The target is phytanoyl-CoA dioxygenase from Gammaproteobacteria, possibly a single domain of it.

Target sequence: MDDSKTIKGAHVEQYQQQGFTLYENAMPHELLTKLQTLADTLEKKALDTHHAGQKAPHACVVQDPAGPRLMRYDDIFLNEMDATLDLLATPAMINITKELCGDGSIPLQCDILYKHQHPHPVINWHQDAQHPKNYPYLNIGIYLDDANLDDGCLKYVPETQHELLDIQTLSEKHGWNIPGVVEQPAKAGDILVQDMMILHGSAPKRTEGSRRTIYVELRPSNGVRESGRQSERWITLREQWMALVIERADPTLIPAHWFDLYPVGKVDKEVLIADLEKYKEPPIPGVWATFPVDHPDYPVPSDMR

Starting binder: MSKKKEKRRRKIKFLFFLELNRLEDEAIKDPEILKYFLDLFIENNRGYFGPDVTEEEIEEAFEEVKKEMGI

Folding the sequences together gives this model.
């Protein structure tokens, strides 16, 4: 029995109290395999383009001591809309949208992050985005690989989602051992949801290979409107994107009033993809806590030096 | 520049490098889009660089990265 259908109240309570929650084995196996294959394909494409001396669109290839490695592939929905619709329409993702983000929620972006064995740039302690308490912003990690304890899985400081912190001071004083820290492992097929204000990070990965995670941000559309950072057209296009998600989802999971909130049945997918590309706006910055390997303050545990 | 400011400058420049690689080639060439992006970066990241970092310091780092990337 997957978590998406059995213990709704427990996930909501954990998210509200701790700022994050894990949905175990929440991704259908067939879709997980498809997304793992997609992540491999995109990695090969990005590295081949880089080897040819060209910049791959949406790819961030970084040079570390092991060679050029893909750190992230952004906005996969532009070329992989069917895969992103399949992902967002899963029972688990629909339930997360309903229960944690609420009415009018829209997807903002869909990226793949590739965490490689040390030495590789490290995403240190950070809080993703500030938001009002009544507009929860979610960052959702869909795990394509296991993220094991003491092998670069996420670390959280629970209950820090309520205010912005002096992260530099905490990091300098405590390293990876900020008081109250919790290390949250995950398995391939798990979905790890966090409030975008929770303090989190991940220490360098010790073992070979990569841990790939798809990240999707969900925000209530009215929260985005109230922030004033994105145009109404940008928001409306994402409401159309969500309408395609609803159309693909199991209709028994969709609240009836959502049909009044989104233009379900009225969106042409190919027109939407073209409009999302044509009317894109600068991305919300997303890598702000990253340290390159050659930085003198590169946050590595002493036993990995 | 002080040792603290030198370390901070290197981190800011690396972060700009990563974020600029997320932008489409057309966006990187549009000064209005770059200004909007810079303003968002400042707003979302200022707290990570210490209480004494200035917008001018961040802007200088941004210009350095742009030159190094040829944009």
């Amino acid at each position: 029995m997957d978590d998406s259908k059995t213990i709704k109240g427990a996930h909501v309570e954990q998210y509200q109290q701790q700022g994050f929650t894990l949905y175990e084995n929440a991704m259908p196996h067939e879709l997980l395999t498809k997304l793992q294959t997609l992540a491999d394909t995109l990695e090969k494409k990005a590295l081949d383009t880089h080897h040819a001396g060209q910049k791959a669109p949406h790819a961030c290839v970084v040079q570390d001591p092991a060679g050029p490695r893909l750190m992230r592939y952004d906005d996969i929905f532009l070329n992989e809309m069917d895969a992103t619709l399949d992902l967002l329409a899963t029972p688990a993702m629909i339930n997360i949208t309903k229960e944690l983000c609420g009415d009018g929620s829209i997807p903002l972006q869909c990226d793949i992050l590739y965490k490689h064995q040390h030495p590789h740039p490290v995403i240190n302690w950070h809080q993703d985005a500030q938001h009002p308490k009544n507009y929860p912003y979610l960052n959702i990690g869909i795990y394509l690989d296991d993220a094991n304890l003491d092998d670069g899985c996420l670390k959280y400081v629970p209950e820090t989602q309520h205010e912005l912190l002096d992260i530099q001071t905490l990091s300098e004083k405590h390293g990876w051992n900020i008081p109250g820290v919790v290390e949250q492992p995950a398995k391939a097929g798990d979905i790890l949801v966090q409030d975008m204000m929770i303090l989190h990070g991940s220490a360098p990965k010790r073992t070979e290979g990569s841990r790939r995670t798809i990240y999707v941000e969900l925000r209530p559309s009215n929260g985005v409107r109230e922030s004033g950072r994105q145009s109404e057209r940008w928001i409306t296009l994402r409401e159309q994107w969500m309408a395609l998600v609803i159309e693909r989802a199991d209709p028994t999971l969709i609240p009836a009033h959502w049909f009044d909130l989104y233009p379900v049945g009225k969106v042409d997918k190919e027109v939407l993809i073209a409009d999302l590309e044509k009317y894109k706006e600068p991305p919300i910055p997303g890598v702000w806590a990253t340290f390159p390997v050659d930085h003198p303050d590169y946050p590595v545990p002493s036993d990995m030096r | 520049m002080s040792k603290k400011k030198e370390k901070r400058r290197r981190k800011i420049k690396f972060l700009f490098f990563l974020e600029l690689n997320r932008l489409e080639d057309e966006a990187i060439k549009d000064p209005e889009i770059l200004k909007y992006f810079l303003d968002l970066f400042i707003e979302n990241n200022r707290g990570y660089f210490g209480p004494d970092v200035t917008e001018e310091e961040i802007e200088e780092a941004f210009e350095e990265v742009k030159k190094e990337m040829g944009i």

All structures and binding outcomes here are predicted, not measured.

## Candidate 1

Q: What does F41->L/N45->L do in the binder's third helix?

A: Predicted affinity is essentially unchanged, and the starting design remains the current lead. L41 rests against target P285 as phenylalanine did, suggesting that either hydrophobic side chain can serve. L45 loses the asparagine's contact with target W288.

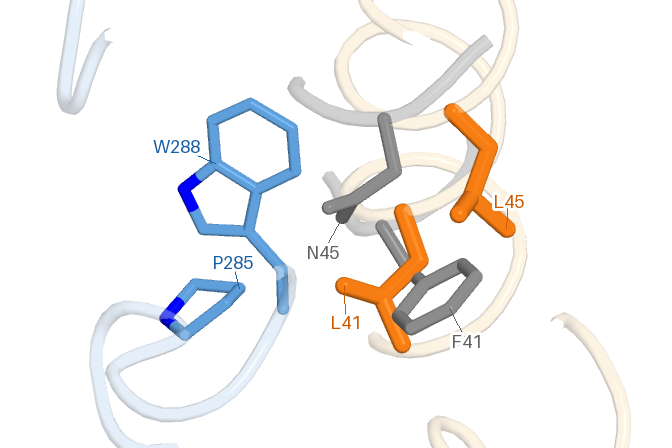
F41->L/N45->L near target P285 and W288, with old side chains gray, new ones orange and target residues blue. These views use one predicted model apiece and draw its polar contacts as dashes; some don't hold up in repeat predictions, and the text doesn't count them.

## Candidate 2

Q: How does N44->I, in the same helix, fare?

A: Predicted affinity increases, and this becomes the current lead. The asparagine only grazed target R229 and P285; isoleucine grazes these and target I284. A nonpolar side chain may suit this largely hydrophobic loop, though such light contact explains little.

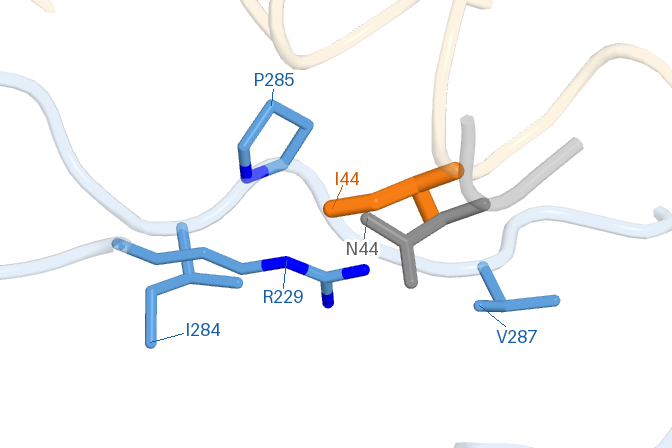
N44->I beside target R229, I284, P285 and V287.

## Candidate 3

Q: What follows from F14->M in the first helix?

A: The binder is far less likely to bind, by the model, and the change is dropped. F14 lay against target P121, T290 and P292, whereas the variant cannot be reliably placed. A flat aromatic ring probably fits these prolines better than a flexible chain.

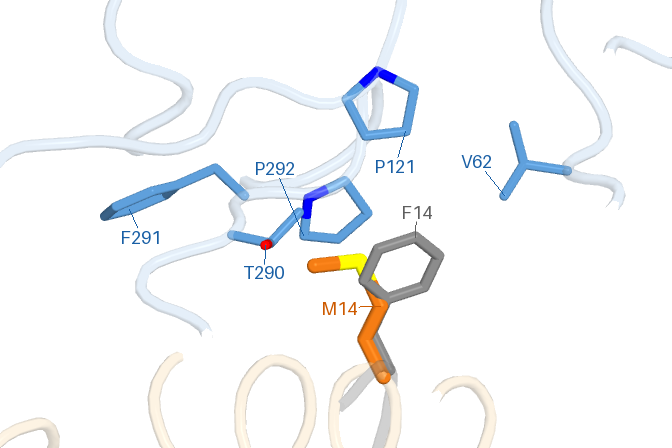
F14->M, laid onto the earlier pose, near target P121, T290 and P292.

## Candidate 4

Q: What about F17->R/I44->F, in the first and third helices?

A: Predicted affinity decreases, so I44 stays. Binder F17 only brushed target V61, and I44 the target's R229, I284 and P285. The new binding arrangement is uncertain, and either the added charge or the bulkier ring could be responsible.

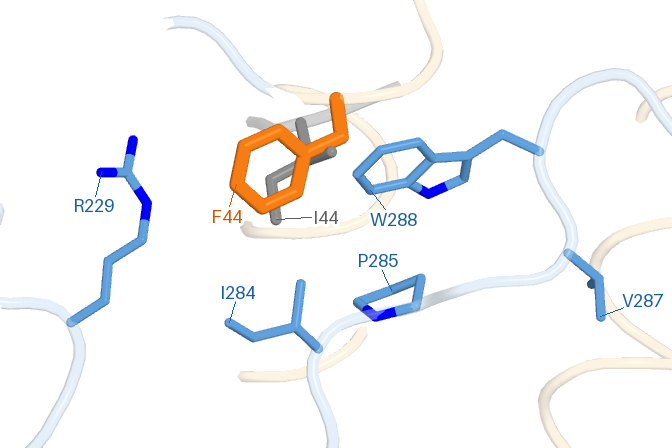
I44->F beside target R229, I284 and P285.

## Candidate 5

Q: How does K4->Y/Y48->F, in those same helices, compare?

A: The model finds binding less likely, and neither change is kept. K4 had no stable contact, and Y4 just reaches target Q168. F48 still meets target I167 and adds V287, but lacks the hydroxyl that hydrogen-bonded to the target's Q127 backbone. Binder R10 also loses its salt bridge to target D294, so the cause is unclear.

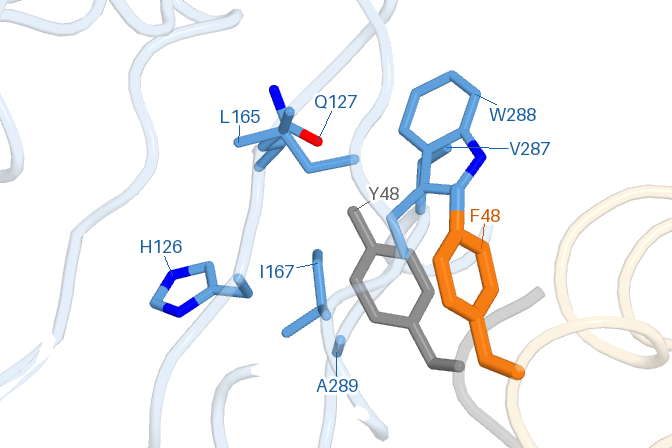
Y48->F near target Q127, I167 and V287.

## Candidate 6

Q: What is the effect of N45->P in the third helix?

A: Predicted affinity falls, and N45 is retained. Its light contacts with target P285, V287 and W288 disappear, as do those of binder F37 with target P285 and binder L40 with target R229. Since leucine was tolerated here in candidate 1, the likelier problem is proline distorting the helix.

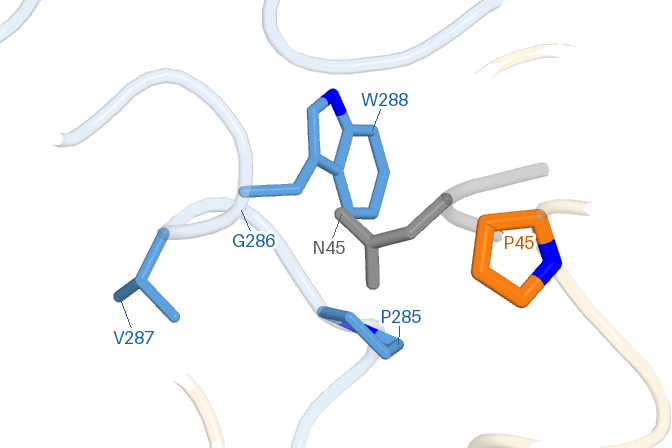
N45->P beside target P285, V287 and W288.

## Candidate 7

Q: How does the model judge F14->Q/Y48->N?

A: It makes binding less likely, and the current lead stands. Polar amides replace the rings that met target P121, T290 and P292 (from binder F14) and target I167 and Q127 (from binder Y48). No dependable placement emerges. Losing F14 is a plausible cause, given candidate 3, but the changes are not separated.

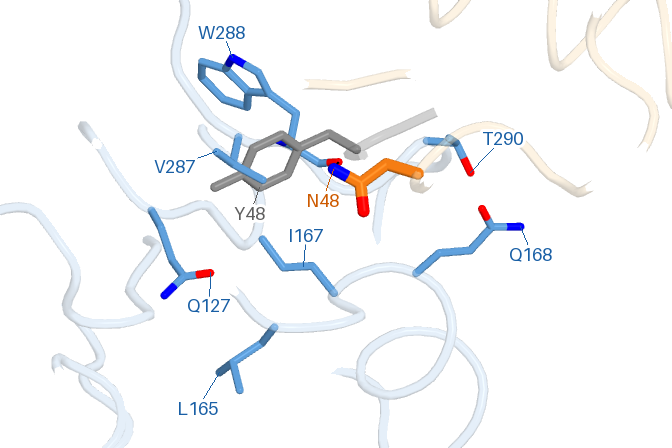
Y48->N near target Q127, I167 and V287.

## Candidate 8

Q: What happens with R22->K, at the end of the first helix?

A: Predicted affinity decreases sharply, and the change is discarded. R22 formed a salt bridge with target D74, but the lysine variant has no reliable docking. Keeping the positive charge is evidently not enough; the contacts do not show why.

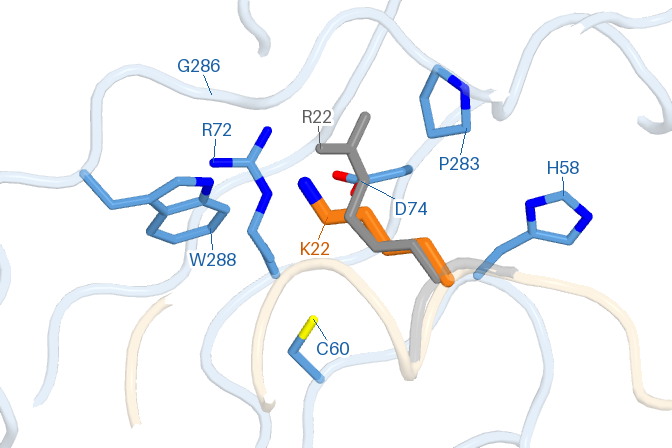
R22->K, laid onto the earlier pose, near target R72 and D74.

## Candidate 9

Q: And E43->D in the third helix?

A: By the model, this candidate is less likely to bind, so E43 stays. The glutamate made a salt bridge with target R229. Aspartate is shorter and less favorable in helices, either of which might matter, but the predicted complex is too uncertain to tell.

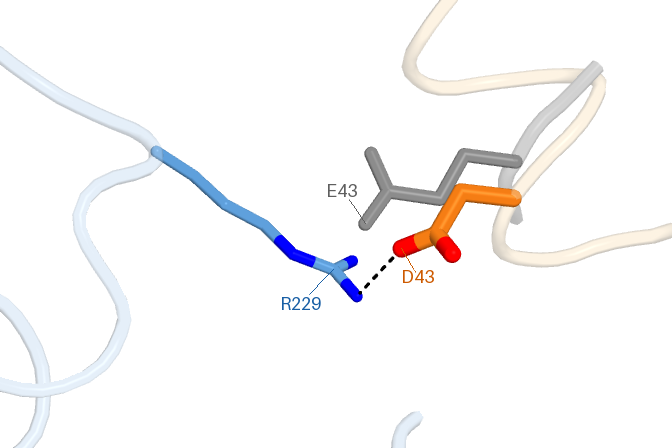
E43->D beside target R229.

## Candidate 10

Q: Where does F14->I/E24->R lead?

A: To a large drop in predicted affinity, with no trustworthy placement; both changes are set aside. Isoleucine removes the ring facing target P121 and P292. E24, in the loop after the binder's first helix, hydrogen-bonded to target H58 and paired with target K280, which arginine could repel. Either change may contribute.

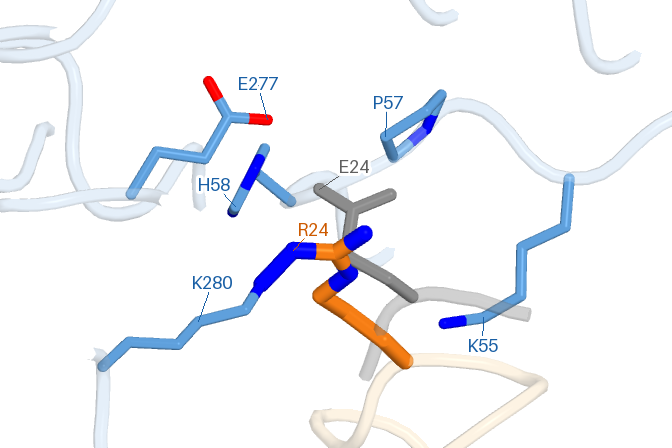
E24->R near target H58, E277 and K280.

## Candidate 11

Q: What does E43->K/Y48->N do in the third helix?

A: Predicted affinity holds about level, and the current lead is unchanged. K43 loses the salt bridge to target R229, while N48 trades target Q127 and I167 for W288. The binder shifts, bringing its R8 against target F291 and its K11 against target T290 and P292. These contacts may compensate, so neither E43 nor Y48 appears indispensable.

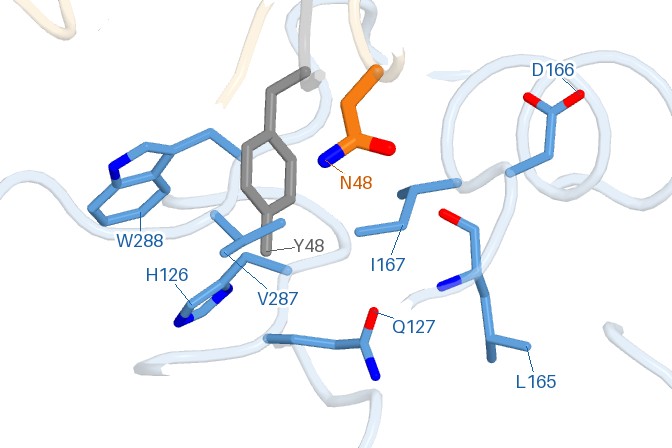
Y48->N near target Q127, I167 and W288.

## Candidate 12

Q: How does I44->E turn out?

A: The model rates it much less likely to bind, and I44 is kept. Isoleucine lightly touched target R229, I284 and P285; with glutamate, the binder's position is unresolved. Despite the nearby arginine, a negative charge seems poorly suited to this mostly nonpolar patch.

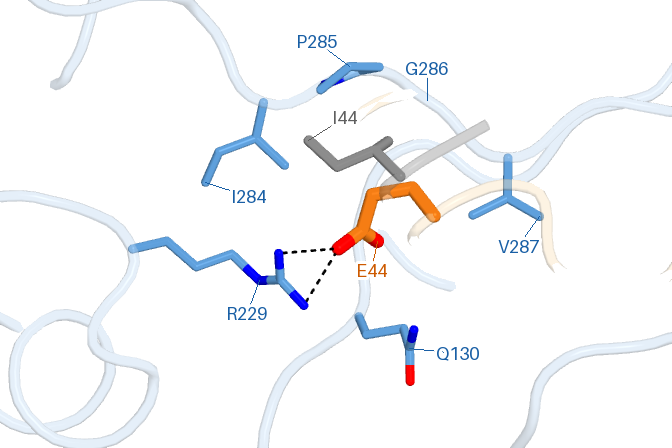
I44->E beside target R229, I284 and P285.

## Candidate 13

Q: What comes of L18->I/L40->F, in the first and third helices?

A: Predicted affinity decreases greatly, and both leucines stay. Binder L18 sat against target C60, M71 and T290, and binder L40 against target R229, I284 and P285. Both replacements are hydrophobic, so shape may be the difficulty, but without a reliable complex neither can be singled out.

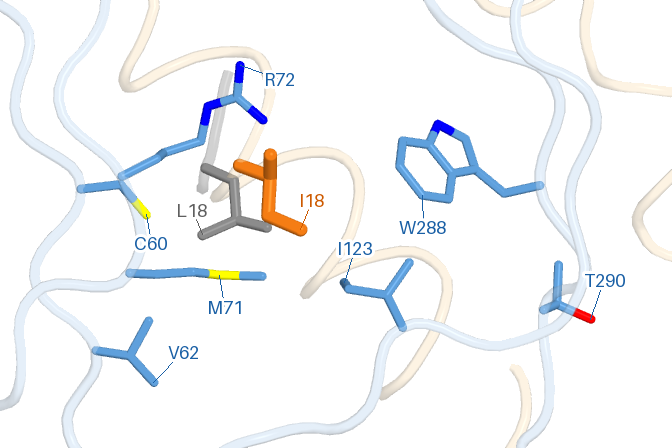
L18->I near target C60, M71 and T290.

## Candidate 14

Q: How does L15->N/R22->L, within the first helix, compare?

A: Binding becomes more likely, by the model, and this is the new current lead. N15 keeps the leucine's contacts with target W288 and T290 and adds hydrogen bonds to the target backbone at A289 and T290. L22 gives up the salt bridge to target D74 but nestles against target H58, A59, C60, R72 and D74. It may also avoid repulsion from target R72, which would fit the earlier lysine result. Either change, or both, could supply the gain.

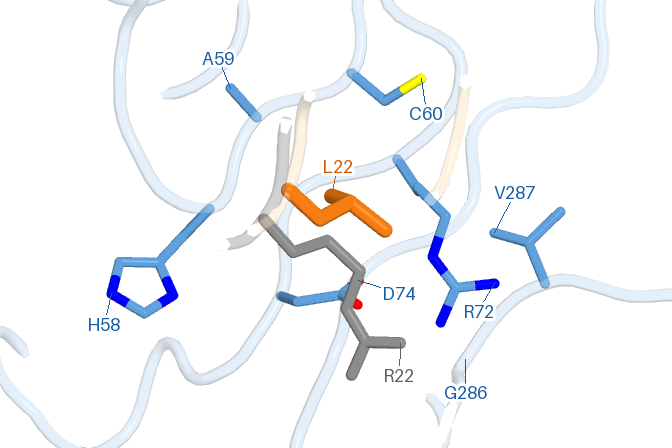
R22->L among target H58, A59, C60, R72 and D74.

## Candidate 15

Q: What about A27->W/F37->W, in the second and third helices?

A: Predicted affinity increases greatly, and both changes enter the current lead. A27 had no lasting target contact, whereas W27 lies along target K280, E281, P282 and P283. W37 meets target P285, as phenylalanine did. Broad rings suit proline-rich surfaces, and the added coverage may account for the gain, though neither tryptophan is tested alone.

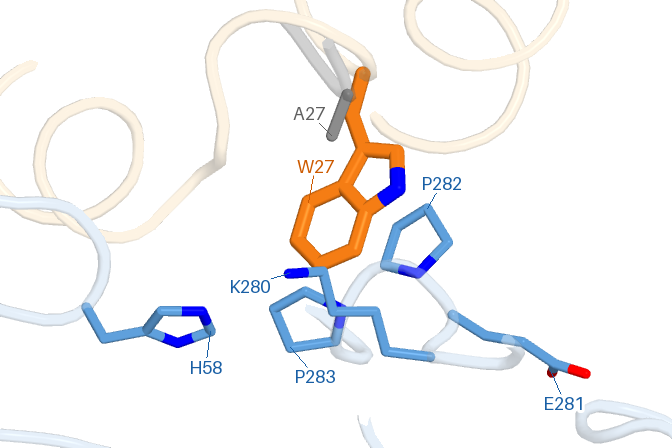
A27->W beside target K280, E281, P282 and P283.

## Candidate 16

Q: What is the result of F14->Y/E43->D?

A: Predicted affinity decreases, and neither change is carried forward. Y14 preserves the phenylalanine's contacts with target P121, T290, F291 and P292. D43 only skims target R229, losing the salt bridge. Aspartate alone was unfavorable in candidate 9, so it may be responsible, though a cost from tyrosine's hydroxyl remains possible.

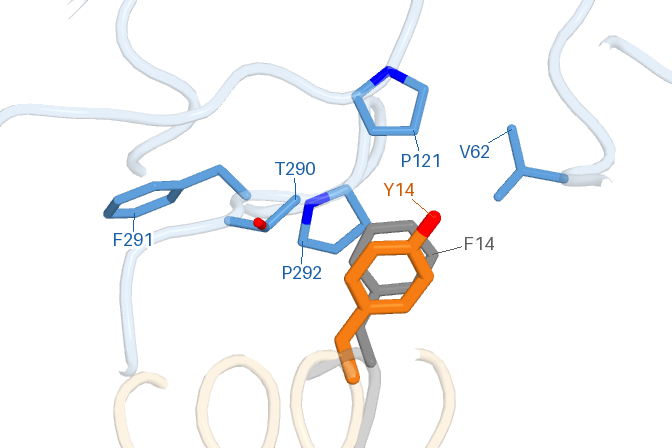
F14->Y near target P121, T290, F291 and P292.

## What this target wants from a binder

The best design is candidate 15, carrying L15->N/R22->L/A27->W/F37->W/N44->I. Its interface is confidently predicted, and by the model it is far more likely to bind than the starting design.

Final binder: MSKKKEKRRRKIKFNFFLELNLLEDEWIKDPEILKYWLDLFIEINRGYFGPDVTEEEIEEAFEEVKKEMGI

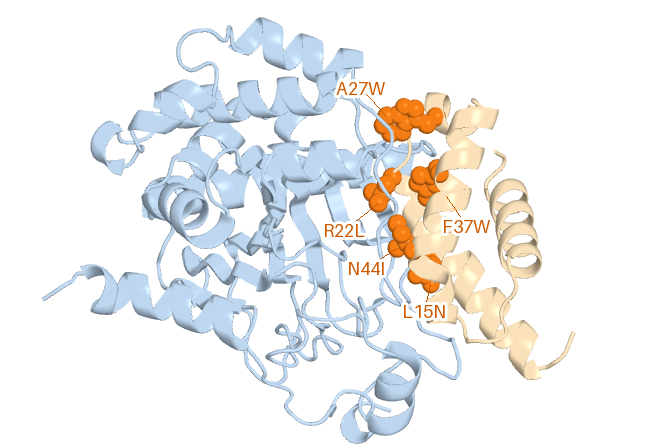
The final complex, with the target pale blue, the binder pale orange and side chains that differ from the start as orange spheres.

The predictions favor hydrophobic coverage of the target's proline-rich stretch from K280 to P292. Binder F14 supplies a ring against target P121 and P292, W27 covers target P282 and P283, and W37, L40 and F41 gather around target P285, with I44 nearby. Binder L18 and L22 provide nonpolar contact around target C60.

Polar side chains suit places with a partner: binder N15 at the target's A289 and T290 backbone, and binder E19 at target G286 and W288. Salt bridges join binder K7, R10, E24, D25 and E43 to target D297, D294, K280, K55 and R229, respectively, although the last can be lost without a net predicted cost in a shifted arrangement.

In the binder, the predictions argue against replacing F14, especially with a nonaromatic residue, and against lysine at 22, aspartate at 43, glutamate at 44 and proline at 45. Even swaps that preserve charge or hydrophobicity can lower predicted affinity, so shape and reach deserve as much attention as chemical class.